User: Which surface of the putative HNH nuclease YajD, from Lactobacillaceae, does this minibinder cover?

Target: MSYHSKHRQQVHECGEPLCHAIVPISERYCAKHQSQHEAEWQAKKDAYHKSKLARAIKAQQAKQYDQTERDPESVAFYHSKQWQAVRDYVYARDLATCQSCGNVVQDRKIIDHIIPRRLCSPQEALDSANLWTLCYRCHYRKTKLEQIISQQPSGDNKLKHLGKKWWTKVLKEKKQ

Starting binder: QSAQARYNELSALFREEMEEMKEEFEEAKREAAEDSGGGMSEDAVIDFIDSAADELLEDHDLDEDDKPIVLIPLMFFFDV

Predicted starting complex, target first:
């Protein structure tokens, strides 16, 4: 048994510039700088994911906008004084707060038709009981789920019967 | 995987369990009609579907992230 192999481990300086901490040769960084690099890596991953999600939401908005611009009736509706008045009323009624998740809506007045507008009579499309404020995330998720429901047999009829309570349950996340 | 593809996958996976759960749901509706004469409330229906979804997620060891998509086939299968 070599007593030298039991009394020494090979060491080197931490790989971080200007750091002189001594670590085993199997480690690239000292504990401080290892934690810092892991945090920086995680922050870069989170920023990338957030940016990718933001671009997906923006692309969906552009697609919805293009569909609206191709339908003169929809353009007239959303520019009407009647819509703008009820939109502003609902936003104030809801205290600028997403009615599904509870977060404050800071960017735009997103006033969602609980029963989608394409399924509404003209009177229902302006009925504040069929309107609520949503944040971008909840609106995007509701839109995607509406598409799934609409593709099913009798899906549009089902959409006409889904209220705030159901959508709030469906859109709520239980994070671990 | 797209949300529609995930919906199709989970709907097929759960079909037999949803048939059994529908029998339980129909019984709960009958009991509510006998007790109140008006049937199940909206809150009771939502709670039943919510519990059924949690059971399916647990029984198949699925993530809570799937729950919104699981709630949809239950809604259609229970005709609610």

Advisor: It covers a mostly helical patch near the target's C-terminus, where Leu145, Ile148, Ile149, Leu162, Trp166 and Val170 form a hydrophobic surface bordered by lysines. All structures and outcomes here are computed predictions, with nothing measured in a lab.

User: The first step is D50S. What does it do?

Advisor: Binder Asp50, in helix 2, forms a salt bridge with target Lys169. The mutation is predicted to leave stability about the same. Serine only grazes the lysine, so the bridge seems dispensable. The starting design stays.

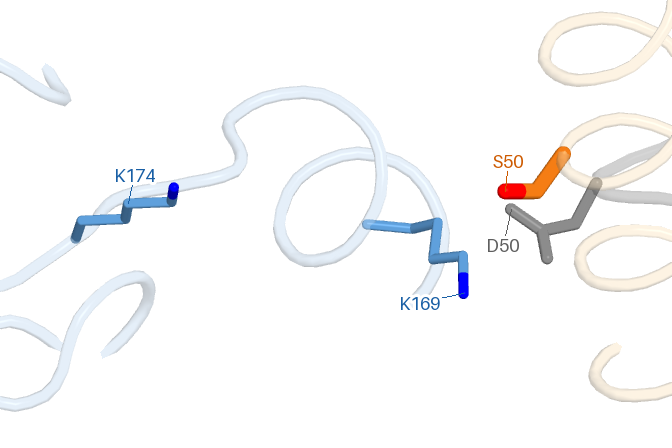
D50S near target Lys169 and Lys174, with the old side chain gray, the new one orange and target residues blue. In every panel, a dashed line is a polar contact in that particular model; the text follows the consensus of the predictions, so the two can differ.

User: And K67W?

Advisor: Binder Lys67, in helix 3, sits near the like charge of target Lys174. Tryptophan is predicted to destabilize the complex and is dropped. It lies against Lys174 and hydrogen-bonds to the backbone of target Val170, seemingly favorable contacts that don't explain the loss.

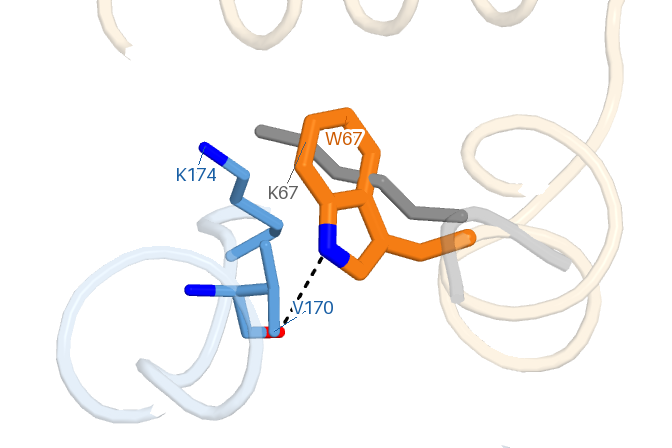
K67W by target Val170 and Lys174, with the old binder overlaid on the new pose.

User: What about Q4L?

Advisor: Binder Gln4, in helix 1, brushes target Ile148, Gln151 and Gln152. Predicted stability hardly moves. Leucine makes equally faint contact, and glutamine stays.

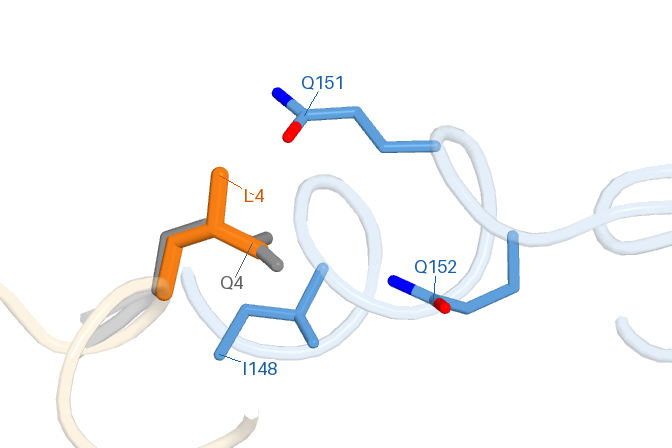
Q4L beside target Ile148, Gln151 and Gln152.

User: How does D47E+F77E fare?

Advisor: Neither binder Asp47, in helix 2, nor Phe77, in helix 3, touches the target consistently. The pair is predicted to stabilize the complex and becomes the best design so far. Glu47 forms a salt bridge with target Lys169, plausibly through its longer reach, while Glu77 makes no lasting contact. Neither mutation is tried alone, so neither can take the credit.

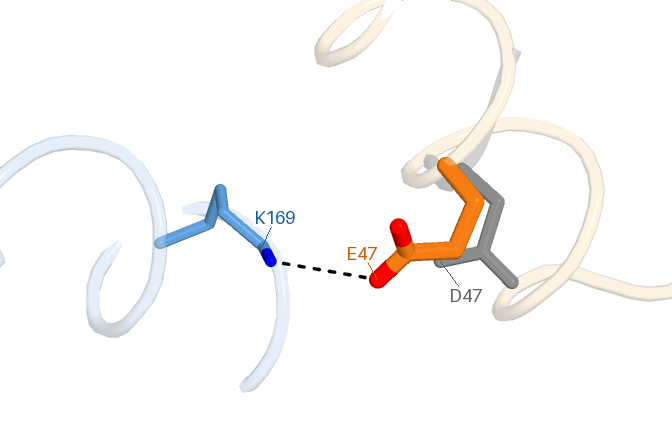
D47E with target Lys169.

User: What happens with I72V?

Advisor: Binder Ile72, in helix 3, rests on target Leu145, Ile148 and Ile149. Shortening it is predicted to destabilize the complex. Valine, one carbon smaller, reaches only Ile149 and probably covers the patch less well, so isoleucine remains.

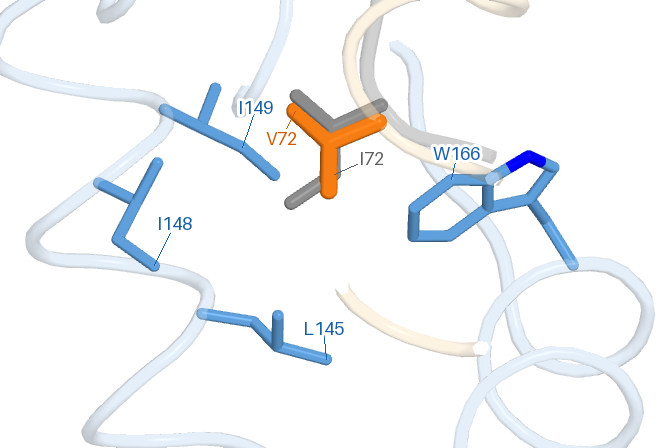
I72V among target Leu145, Ile148, Ile149 and Trp166.

User: And Q4W+P68E?

Advisor: Binder Gln4 lies at the rim by target Gln151, and Pro68, in helix 3, sits on target Leu145. This step is predicted to destabilize the complex and is discarded. The binder adopts a different pose, with Trp4 against target Tyr29, His37, Glu38 and Trp41, and Glu68 meeting target Tyr48 and His49. A charge may be unwelcome beside Leu145, but the two effects can't be separated.

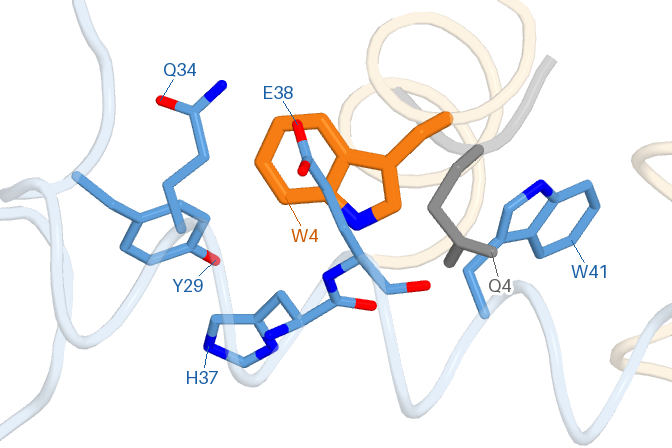
Q4W with target Tyr29, His37, Glu38 and Trp41, the old binder overlaid on the new pose.

User: What does I72V+M75E do?

Advisor: Binder Ile72 covers target Leu145, Ile148 and Ile149, while Met75, a turn along, contacts target Ile149, Lys158, Leu162 and Trp166. The mutations are predicted to destabilize the complex greatly and are not kept. The binder cannot be placed reliably, so its new contacts are unknown. Burying a carboxylate among hydrophobic side chains is costly, which may add to the penalty of valine.

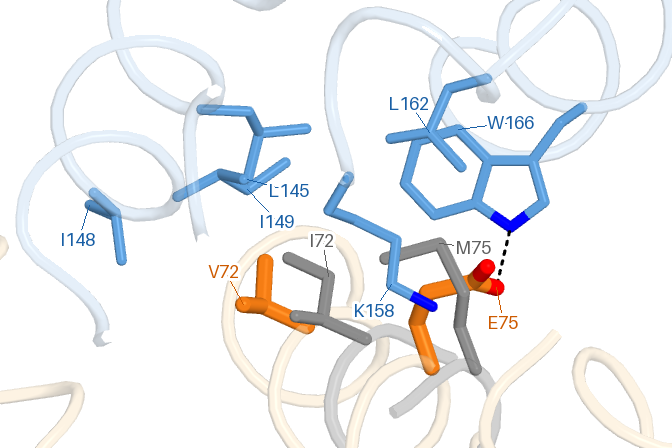
I72V+M75E with target Leu145, Ile148, Ile149, Lys158, Leu162 and Trp166.

User: How about F76M+V80S?

Advisor: Binder Phe76, in helix 3, lies against target Ile149, Gln152, Gly155 and Lys158, and the terminal Val80 makes a backbone hydrogen bond to Lys158. A large destabilization is predicted, so both residues stay. Met76 retains only Gln152 and Lys158, Ser80 scarcely reaches Lys158, and binder Asp79 trades its salt bridge with that lysine for a backbone hydrogen bond. Losing the broad aromatic ring may matter, though this step doesn't isolate it.

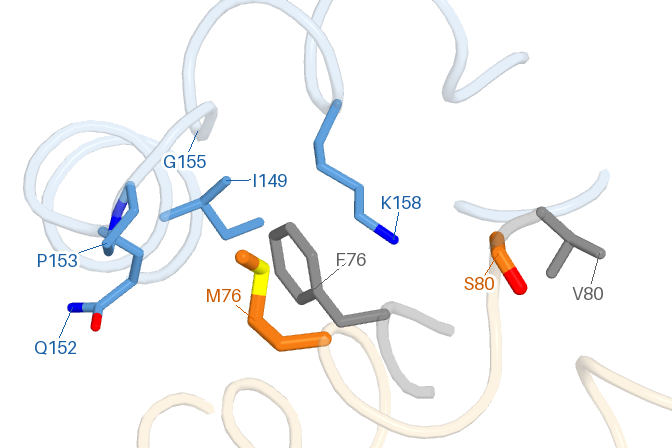
F76M+V80S near target Ile149, Gln152, Gly155 and Lys158.

User: And L71M?

Advisor: Binder Leu71, in helix 3, touches target Val170. Methionine is predicted to stabilize the complex greatly and joins Glu47 and Glu77 in the best design so far. It reaches target Trp166 as well as Val170, although binder Asp50 loses its bridge to target Lys169. The longer, flexible side chain, with its polarizable sulfur, probably fits the indole ring better.

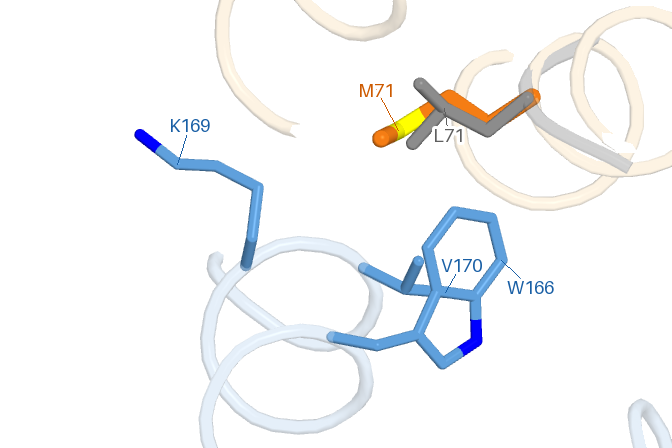
L71M beside target Trp166, Lys169 and Val170.

User: What comes of Q4L+R15Q?

Advisor: Binder Gln4 now rests on target Gln151, while Arg15, also in helix 1, has no lasting target partner. The step is predicted to be neutral and isn't carried forward. Leu4 only skims the surface, and Gln15 stays out of the interface.

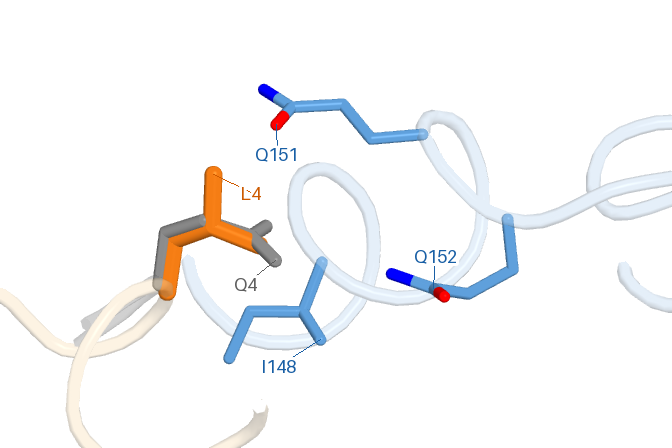
Q4L near target Ile148, Gln151 and Gln152.

User: What about I72V+V80A?

Advisor: Binder Ile72 still spans target Leu145, Ile148 and Ile149, and Val80 has its backbone bond to target Lys158. Predicted stability is about the same, and neither mutation is kept. Val72 again reaches only Ile149, and Ala80 hardly meets Lys158. The contacts don't explain why valine is tolerated now, though Met71 or Ala80 might compensate.

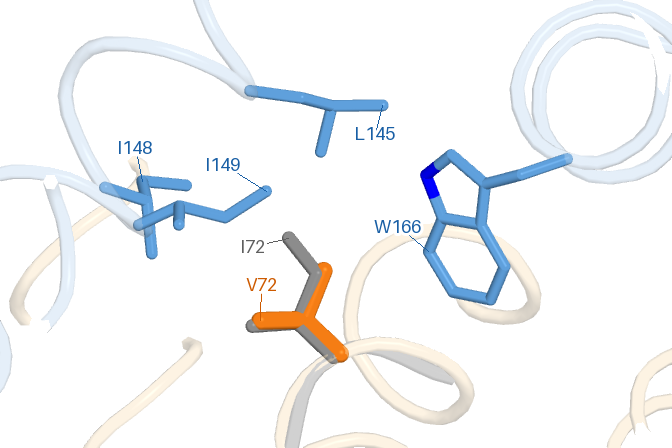
I72V with target Leu145, Ile148, Ile149 and Trp166.

User: And A3S?

Advisor: Binder Ala3, in helix 1, touches target Ile148. No appreciable change is predicted. Serine holds the same contact, probably because it is similarly small, and alanine stays.

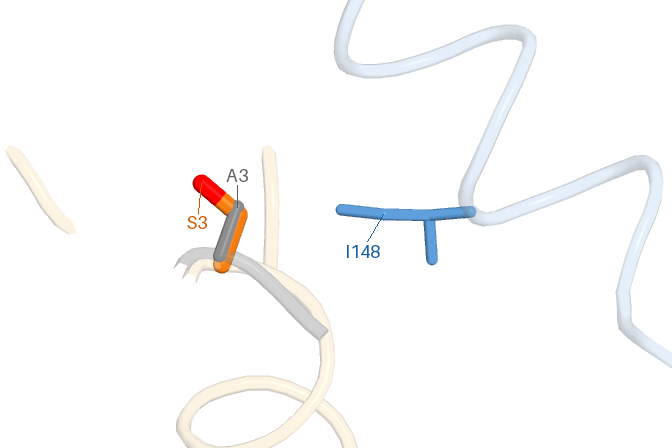
A3S next to target Ile148.

User: How does Q4E+M71L turn out?

Advisor: Binder Gln4 contacts target Gln151, and Met71 contacts target Trp166 and Val170. The pair is predicted to destabilize the complex sharply and is dropped. Glu4 only grazes Gln151, and Leu71 loses Trp166. Salt bridges from binder Asp50 and Asp63 to target Lys169 and Lys174, respectively, don't make up the difference. Since L71M alone brings a large gain, its reversal is the likely cause.

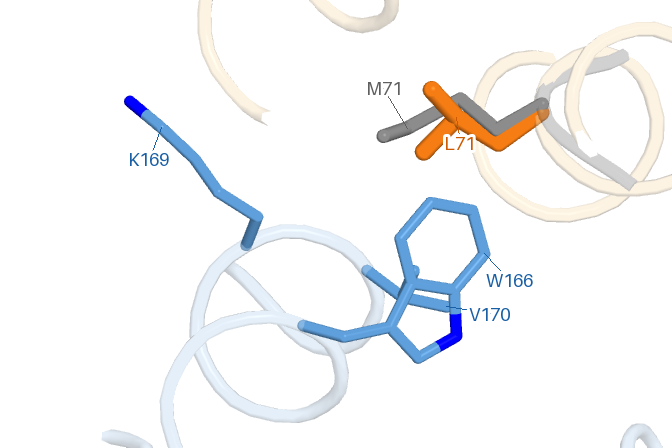
M71L beside target Trp166, Lys169 and Val170.

User: What does G38E+H60N do?

Advisor: Binder Gly38, in a loop, and His60, in helix 2, make no persistent target contact. The complex is predicted to be about as stable as before. The replacements don't engage the target either, and aren't adopted.

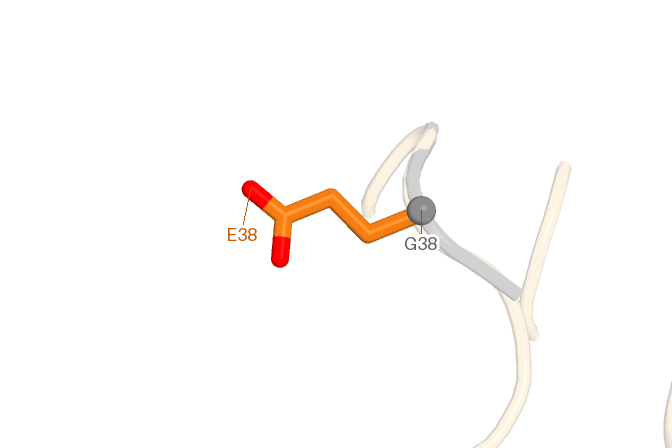
G38E, with no target residue near enough to draw.

User: And Q4L alone, on the best design so far?

Advisor: Binder Gln4 leans on target Gln151. The prediction is again neutral, so glutamine remains. Leucine brushes target Ile148, Gln151 and Gln152, suggesting that extra hydrophobicity gains little at this rim.

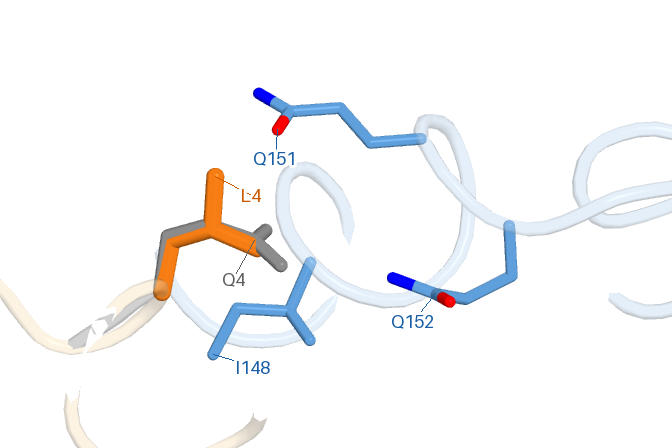
Q4L alongside target Ile148, Gln151 and Gln152.

User: What about L57I?

Advisor: Binder Leu57, in helix 2, has no regular contact with the target. Predicted stability holds level. Isoleucine likewise stays outside the interface and isn't kept.

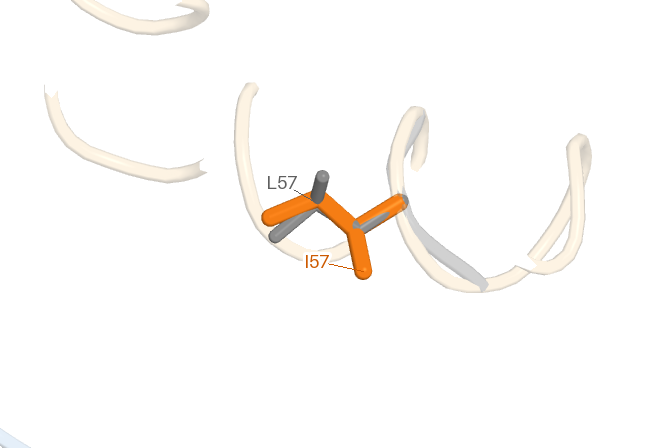
L57I, with the old binder overlaid on the new pose and no target residue close enough to show.

User: Which design is best overall, and what does this target want?

Advisor: The best carries D47E+L71M+F77E and is predicted to form a far more stable complex than the start, with a confidently modelled interface.

Final binder: QSAQARYNELSALFREEMEEMKEEFEEAKREAAEDSGGGMSEDAVIEFIDSAADELLEDHDLDEDDKPIVMIPLMFEFDV

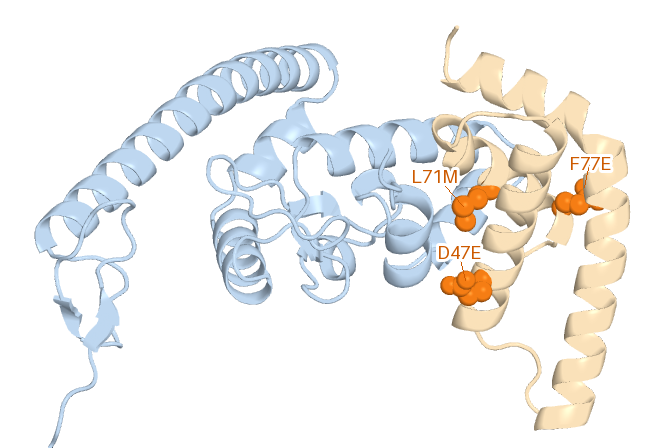
The final complex, with the target pale blue, the binder pale orange and the mutated side chains as orange spheres.

The predictions favor a hydrophobic face on binder helix 3. The clearest preference is for Met71, which reaches target Trp166 and Val170. Beside it, they favor keeping Ile72 across target Leu145, Ile148 and Ile149, nonpolar Met75 against target Leu162 and Trp166, and aromatic Phe76 over target Ile149 and Gly155. The evidence for Met75 and Phe76 comes only from paired mutations.

Around that core, the binder's acidic Asp43, Glu47 and Asp79 pair with target Lys165, Lys169 and Lys158, respectively, though extra salt bridges don't appear to replace close packing. The predictions disfavor tryptophan at binder position 67 and the combinations that put glutamate at 68 or 75 or remove the ring at 76. Valine at 72 is tolerated in only one setting, while serine at 3 or 50 and leucine at 4 make little difference.